# Designing a minibinder for an Oceanithermus spondin domain

The target is a spondin domain-containing protein from Oceanithermus.

Target sequence: MKRAWTMGLAALTLAAAAQMSGDKDKMGSDAMMGSYAFEVRVENVSTPTTLMTMKGGVAVPLAPGVWAVHEGANPLFTPGEAAGLGLERLAEDGDPAALAAELAMKPGVASAGVFAVPAGKDAPAPIFPGEAYTFRITAAPGARLSLATMFVQSNDWFYAPGPEGIELFPMNHPLEGEVTMYFKLWDAGTEVNEPAGEGPNQAPRQMGKNYGADEGGVVHDVMGVELTGPVIKVTVAPVK

Starting binder sequence: MKRKFPDKKFEVLKLYKDVVDEETVQELIDILKSEPEEDSPEYKRAKELAYEIIKGLTEKGLGKLLQMSAEEIIEEFRKR

Co-folded model of the target and the binder:
């Protein structure tokens, strides 16, 4: 059985990307830097008991999310401003489709997509402790990555990098390594918070999507959650 | 300000016509080619169509395409 496309993909990806950027080739330096392929891995590194509740520890699933390759500031949200509808859906319900559609249309976003199917699985699902999402992106020097995934044991909390996103070419080299330190837990400001892991209007227990009291606030840092350890780990590597 | 979209995005969209609702995809292609103004009704409609295509791919068990680069998507369809 022939499986050679995987080994040839890395070489073809770099060459094809450079050749297909024809309208960007009017500057003589374009031939020096082509697009690079990266694999991004979003892992749930929590345990079945990482989130402390009154009834004991519980697991924290991470939901299907969005990614964007972009210039400039993180296009998913601006701290201190109201969330858009797409971010609201992602943060409250773990539903990434609307935000991905918004990002794909947004100026400064070269590409955007969804990560919904866990590694080793064949259908959309959240990731539980020990599980991961993987996805592949193509980016040119100067590009940044931003992504978001719901902290499922919440009304409207999500993990994402801050306003700077993640540089994909630090010091002009393709990024390789763990980037978890750039991630924070954010509150979308769209639904009134209940104690994490306990609230009847949080995704695991709610009667339907978008249940719960609207907050009408702004995106801001989460404060006061009781975790016994880390929940998310994010790594980026060039594809060989 | 008009929004111009990369040629590779159109290549991928054309491939999606074979796997999700063809009329939805064709309408999105037509809107994007018109380079709609960011606040226009056409631009808003394009976002709605993009949402429907993402949902359609997921419902048909093709959600992994949304985790691939454009180049990988094109290659995946060549193998079929």
């Amino acid at each position: 059985m022939k499986r050679a496309w995987t080994m040839g993909l890395a070489a073809l990806t770099l060459a094809a990307a450079a050749q297909m950027s024809g309208d960007k080739d009017k500057m003589g330096s374009d031939a020096m830097m082509g697009s690079y392929a990266f694999e991004v891995r979003v892992e749930n590194v929590s345990t079945p008991t990482t989130l402390m509740t009154m009834k004991g520890g519980v697991a924290v699933p991470l939901a299907p999310g969005v990614w964007a390759v972009h210039e400039g500031a993180n296009p998913l949200f601006t701290p201190g401003e109201a969330a858009g509808l797409g971010l609201e859906r992602l943060a409250e319900d773990g539903d990434p489709a609307a935000l991905a559609a918004e990002l794909a249309m947004k100026p400064g976003v070269a590409s955007a997509g969804v990560f919904a199917v866990p590694a080793g699985k064949d259908a959309p699902a959240p990731i539980f402790p020990g599980e991961a999402y993987t996805f592949r992106i193509t980016a040119a020097p100067g590009a940044r990555l931003s992504l978001a995934t719901m902290f499922v044991q919440s009304n409207d909390w999500f993990y994402a990098p801050g306003p700077e996103g993640i540089e994909l070419f630090p010091m002009n080299h393709p990024l390789e390594g763990e980037v978890t330190m750039y991630f924070k837990l954010w509150d979308a400001g769209t639904e009134v918070n209940e104690p994490a892991g306990e609230g009847p209007n949080q995704a695991p227990r709610q009667m339907g999507k978008n249940y719960g009291a609207d907050e009408g606030g702004v995106v801001h840092d989460v404060m006061g959650v009781e975790l016994t350890g880390p929940v998310i780990k994010v790594t980026v590597a060039p594809v060989k | 300000m008009k929004r111009k979209f990369p040629d590779k995005k159109f290549e991928v969209l054309k491939l999606y016509k074979d796997v999700v609702d063809e009329e939805t995809v064709q309408e999105l292609i037509d809107i994007l080619k018109s380079e709609p103004e960011e606040d226009s009704p056409e631009y808003k409609r394009a976002k709605e169509l993009a949402y429907e295509i993402i949902k359609g791919l997921t419902e048909k068990g093709l959600g992994k395409l949304l985790q691939m680069s454009a180049e990988e998507i094109i290659e995946e369809f060549r193998k079929r």

All structures and binding outcomes here are computed predictions, and none has been measured.

## Helices 3 and 4 and their neighbours

Q: Round 1 makes the binder changes K8V+I54W+Q67Y. K8 has no consistent contact, and I54 rests on target A97, A100 and A101. Q67 lies against target F115 and F135 and hydrogen-bonds to the nearby target backbone. Is the variant better, worse or tied with the start?

A: Worse, by prediction, so the start remains the current lead. The variant has no reliable placement on the target. Large aromatic rings may crowd either site, and tyrosine cannot reproduce glutamine's amide hydrogen bonds, but no single change can be blamed.

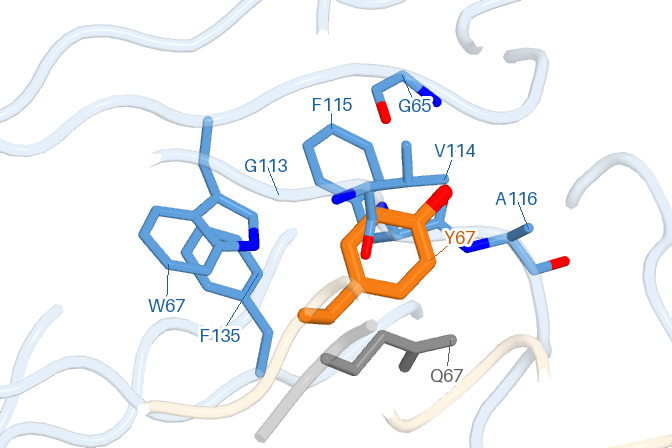
Q67Y laid onto the earlier pose, with the old side chain gray, the new one orange and target residues, including F115 and F135, blue. Throughout, dashed lines are the polar contacts of just the one model drawn; a bond that most other predictions lack is treated as absent in the text.

Q: Round 2 tries S69P in the binder loop after helix 4, where serine only grazes target R136, I137 and T138. Would this variant outcompete the current lead?

A: Yes, plausibly it would, by a large predicted margin, and it becomes the current lead. The binder shifts, and P69 settles against all three residues. Proline restricts the backbone and offers a nonpolar ring, so it probably both steadies the loop and fills space against this target strand.

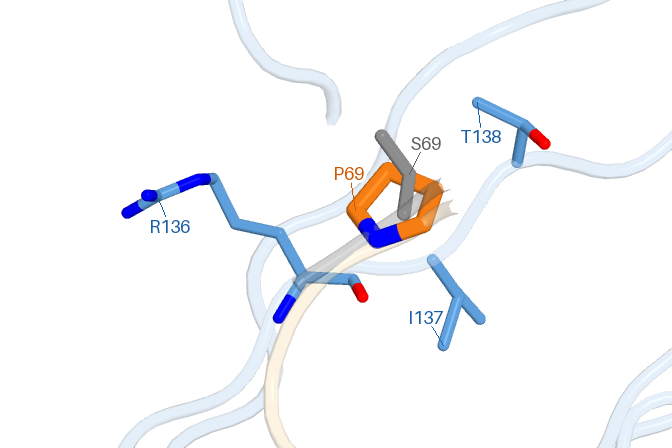
S69P beside target R136, I137 and T138.

Q: Round 3 brings I54L+E71S. Binder I54, in helix 3, covers target A97, A100 and A101, while binder E71, in helix 5, brushes target T138. Is the pair favourable or unfavourable for binding?

A: Strongly unfavourable in the prediction, with no dependable binding position. Leucine is as nonpolar as isoleucine but branches differently, and may fit the alanines less well. Serine's shorter reach could equally be responsible.

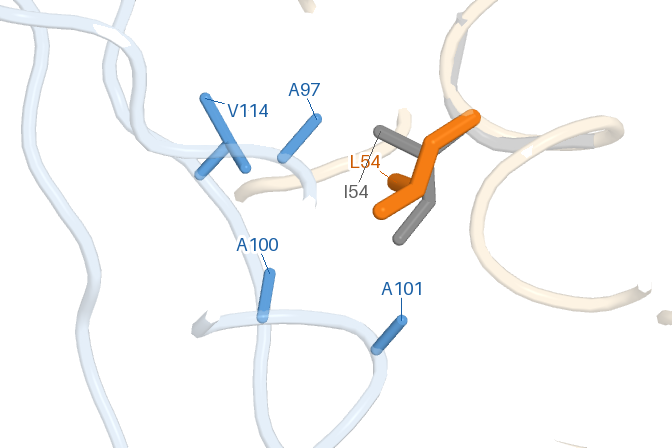
I54L laid onto the earlier pose, near target A97, A100 and A101.

Q: Round 4 tests F5M+L66K. The binder's loop residue F5 leans on target M105. In helix 4, binder L66 sits against target V114 and uses its backbone to hydrogen-bond with target W67 and V114. Better, worse or a tie?

A: Predicted to be far worse, and its placement is uncertain. Lysine can still make backbone hydrogen bonds, so a likelier cost is putting a charge against a nonpolar patch. Losing the F5 ring may contribute too.

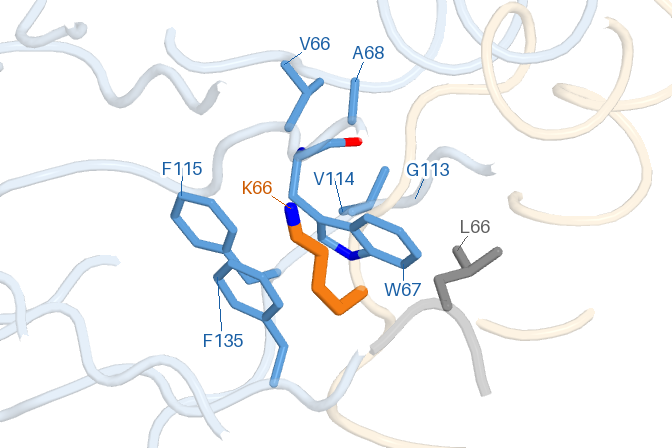
L66K laid onto the earlier pose, near target W67, V114 and F115.

## Around the target's A97 to P107 stretch

Q: Round 5 makes K9R in binder helix 1, where lysine hydrogen-bonds to the backbone of target A104. Would the variant beat the current lead to the target?

A: No, it is expected to lose heavily. The binder moves, and R9 lies against target A16 instead. Arginine keeps the positive charge, but its broad, flat tip may not suit the A104 site with the binder's present side chains around it.

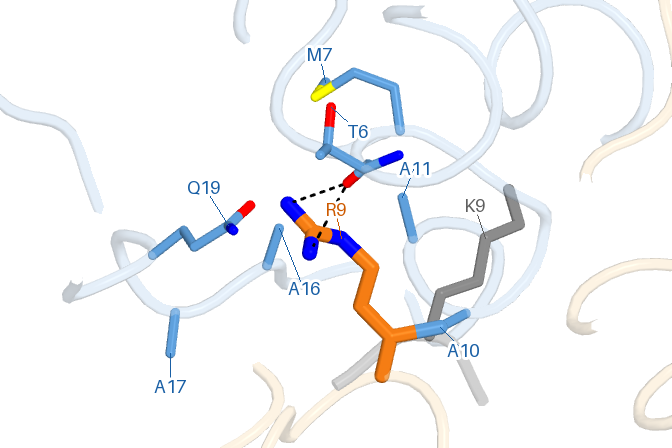
K9R with target residues including A16, A17 and Q19.

Q: Round 6 combines R3Y+K47I+G63A. Binder R3, in a loop, skims target A104 to P107 and V109. Binder K47, in helix 3, lies along target E102 and M105, and binder G63, in helix 4, just reaches target V117. Does the combination help or hinder binding?

A: It is predicted to hinder it greatly, and no clear bound arrangement emerges. Isoleucine lacks lysine's flexibility and its positive charge beside acidic target E102, which is one possible cost among three changes.

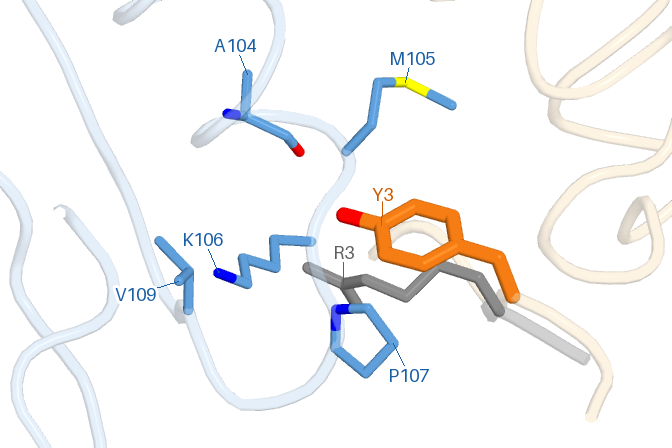
R3Y laid onto the earlier pose, near target A104 to P107 and V109.

Q: Round 7 places T58D in binder helix 3, where threonine makes only glancing contact with target P124. Does it rate as better, worse or level?

A: Far worse, as computed, with no trustworthy placement. So faint a contact does not explain the result. Aspartate adds a charge and is a poor helix former, either of which might matter.

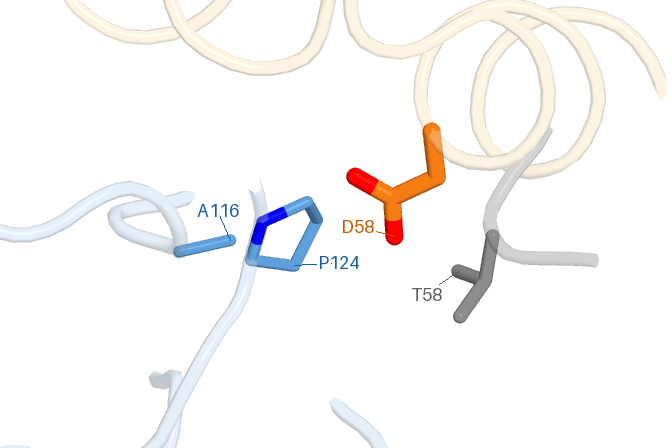
T58D with target A116 and P124.

Q: Round 8 tries E38M+Y51G. The binder's loop residue E38 rests on target P107, and binder Y51, in helix 3, covers target A97 and A98. Would this variant outcompete the current lead?

A: No, the prediction has it losing badly, without a settled position. Glycine removes the ring that covers the alanines and tends to loosen a helix. That makes Y51G a reasonable suspect, although E38M is not cleared.

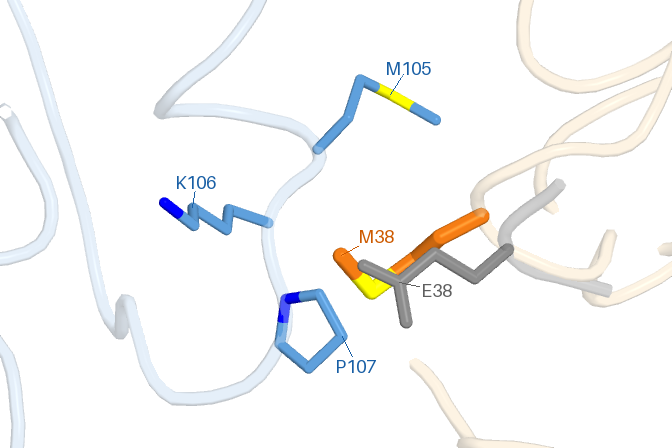
E38M laid onto the earlier pose, near target M105, K106 and P107.

Q: Round 9 makes R3K+K47R+P69S. Binder R3 lightly touches the region around target P107, K47 meets target E102 and M105, and P69 lies on target R136 to T138. Favourable or unfavourable?

A: Very unfavourable for predicted binding, and the variant cannot be placed with confidence. The first two changes preserve charge, while the third undoes round 2. Losing the proline is a plausible cause, though it is not isolated here.

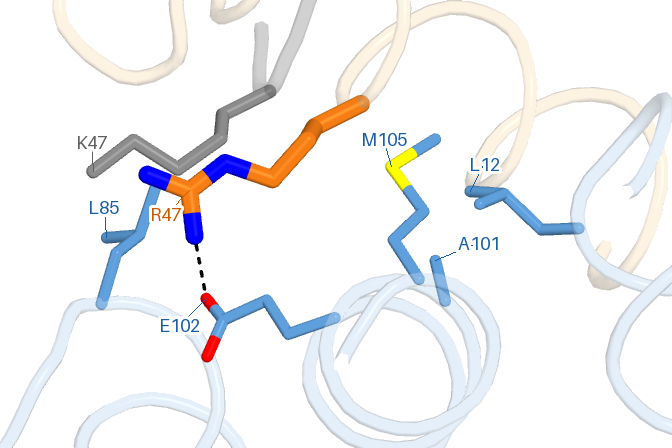
K47R with target residues including A101, E102 and M105.

Q: Round 10 tests R3Y alone, replacing the binder arginine that skims target A104 to P107 and V109. Better, worse or tied?

A: Much worse in the model. Y3 only brushes target M105 and K106, and the binder shifts. Binder A50 loses its contact with target A101, and binder P69 loses target I137. The tyrosine seems to disturb distant packing without gaining a firm seat of its own.

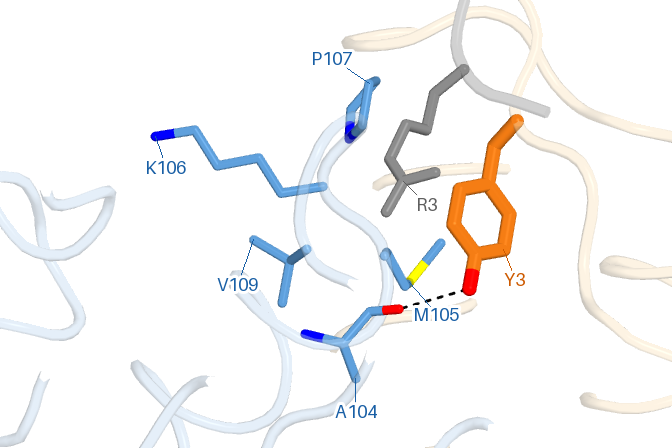
R3Y with target A104 to P107 and V109.

Q: Round 11 combines R3Y+K9R+A50M. Binder R3 grazes the region around target P107, K9 hydrogen-bonds to the backbone of target A104, and A50, in helix 3, touches target A101. Would the variant win against the current lead?

A: Yes, it is predicted to win, and all three changes are carried forward. Y3 and R9 both hydrogen-bond to the backbone of target A104. Y3 also presses on target M105 and P107, R9 rests on target A104, and M50 spans target A101, A104 and M105.

R3Y and K9R each fare poorly alone, so context matters. The long, flexible methionine may fill a gap and hold the binder where the other two can engage, but A50M is not tested by itself.

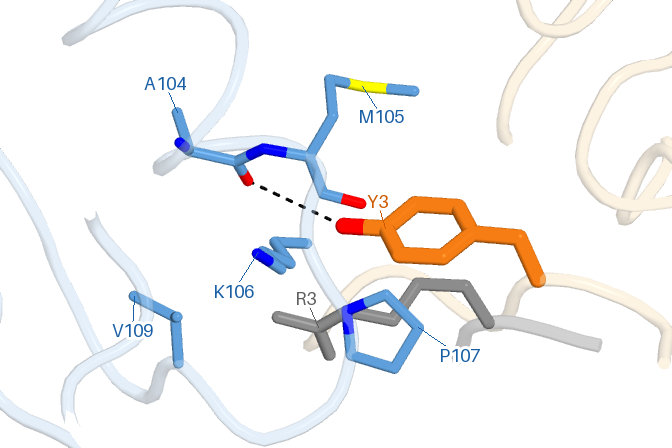
R3Y in the round 11 variant, with target A104 to P107 and V109.

Q: Round 12 makes L32V+E38I. Binder L32, in helix 2, lies against target M105, while binder E38 now scarcely reaches target P107. Is this favourable or unfavourable for binding?

A: Favourable, by prediction, and the variant becomes the current lead. I38 sits against target P107, while V32 keeps only light contact with target M105. Binder F5 now packs against that methionine, and binder R9 loses its hold on target A104. A nonpolar side chain probably suits the proline ring better than glutamate does, though the two changes share the credit.

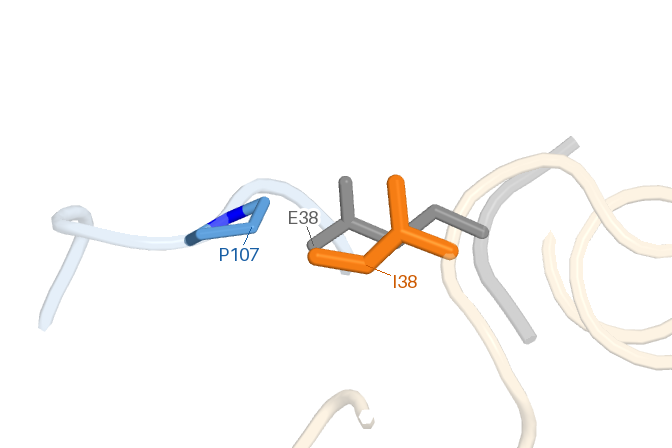
E38I beside target P107.

Q: Round 13 tries Y3H. The binder's tyrosine hydrogen-bonds to the backbone of target A104 and covers target M105 and P107. Is histidine better, worse or equal?

A: Worse, as modelled, so Y3 stays. H3 still meets target M105 and P107, but its hydrogen bond moves to the M105 backbone and the binder shifts. In this setting, tyrosine's longer reach may be what lets it pack and bond to target A104 at once.

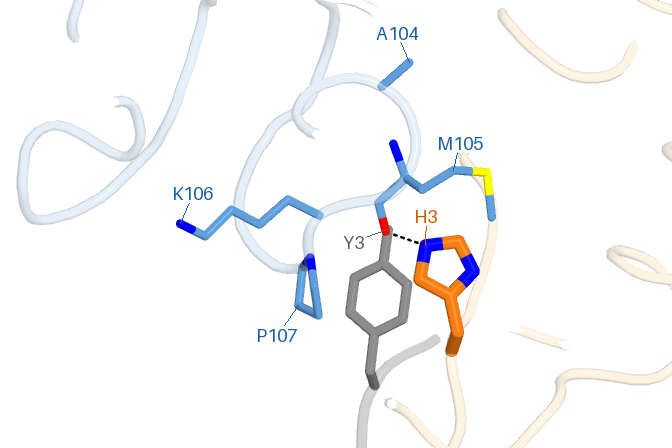
Y3H with target A104, M105, K106 and P107.

## The target strands around F115 and F135

Q: Round 14 brings Y3K+Q67D+P69S. Binder Y3 engages target A104, M105 and P107, and P69 rests on target R136 to T138. Binder Q67 lies against target F115 and F135 and hydrogen-bonds to the target backbone at V117, T134 and R136. Would the variant outcompete the current lead?

A: No, it is expected to fall far behind, with no convincing bound position. It gives up two packing rings and puts a short, charged side chain beside the target's phenylalanines. Any of these could be costly.

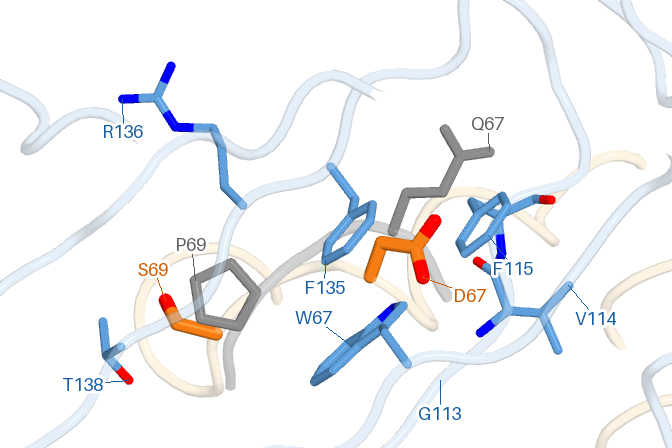
Q67D and P69S laid onto the earlier pose, near target F115, F135, R136 and T138.

Q: Round 15 tests I38L+M50I+Q67R. Binder I38 touches target P107, M50 spans target A101, A104 and M105, and Q67 bonds to the target backbone beside F115 and F135. Does this set help or hinder binding?

A: It sharply hinders predicted binding, leaving the placement unresolved. Arginine may be too long for the glutamine's site, and branched isoleucine may lack methionine's reach. The separate effects, including that of I38L, are unknown.

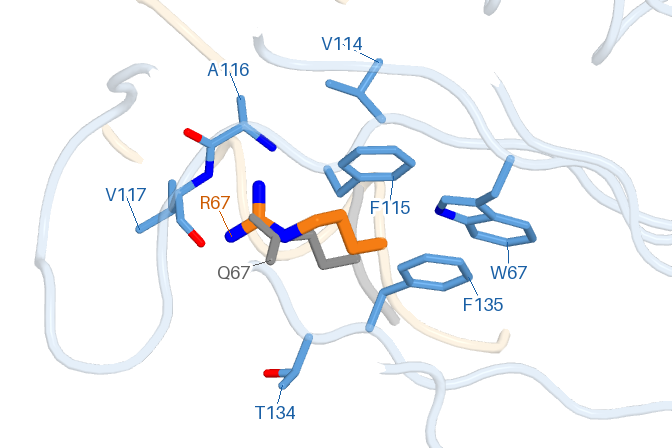
Q67R laid onto the earlier pose, near target F115, V117, T134 and F135.

Q: Round 16 makes Q67I alone, replacing the binder glutamine that meets target F115 and F135 and bonds to the target backbone at V117, T134 and R136. Better, worse or a tie?

A: Far worse, according to the prediction, and no reliable complex emerges. Isoleucine is nonpolar like the phenylalanines, but its side chain cannot hydrogen-bond. The site probably needs a neutral amide at glutamine's length, which also fits the losses of the variants carrying tyrosine, aspartate or arginine here.

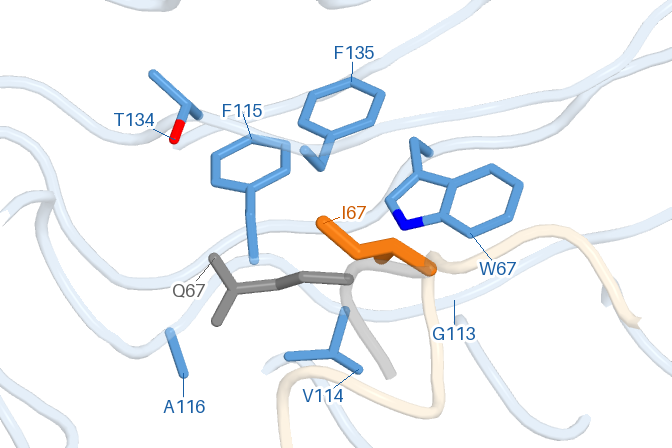
Q67I laid onto the earlier pose, near target F115, T134 and F135.

## The whole interface

The best design overall comes from round 12. It carries R3Y+K9R+L32V+E38I+A50M+S69P, has a confidently modelled interface, and is predicted to bind far better than the start.

Final binder sequence: MKYKFPDKRFEVLKLYKDVVDEETVQELIDIVKSEPEIDSPEYKRAKELMYEIIKGLTEKGLGKLLQMPAEEIIEEFRKR

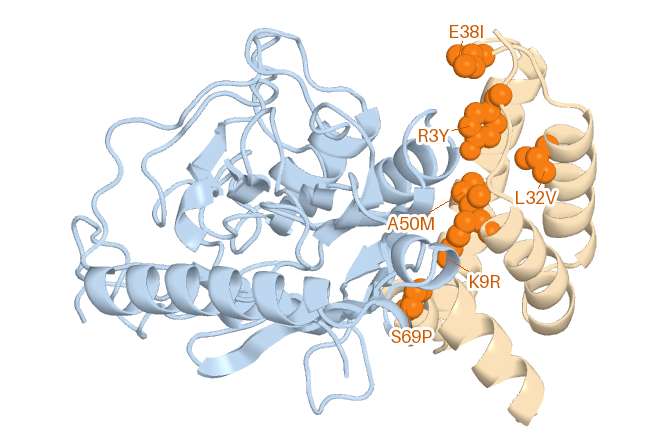
The whole final complex, with the target pale blue, the binder pale orange and side chains that differ from the start as orange spheres.

Along the target's strands, the predictions favor glutamine at binder position 67 for hydrogen bonds to the target backbone, and proline at 69 for packing on target R136 to T138. Single changes support both. Beside them, nonpolar binder L66 covers target V114, binder E71 hydrogen-bonds to target T138, and binder E72 forms a salt bridge with target R136.

On the target's helix and the following loop, they favor close nonpolar cover. Binder M50, Y51 and I54 lie over the target's alanines, binder F5, Y43, A46 and K47 surround target M105, and binder I38 meets target P107. Binder Y3 adds a ring and a hydrogen bond, but is favored only in designs that also carry R9 and M50.

The predictions argue against replacing binder Q67, placing aspartate at 58, or introducing R3Y or K9R alone. Reverting P69 to serine also looks costly. With less certainty, because these changes come in groups, they discourage lysine at binder position 66, glycine at 51, and a larger or differently branched side chain at 54.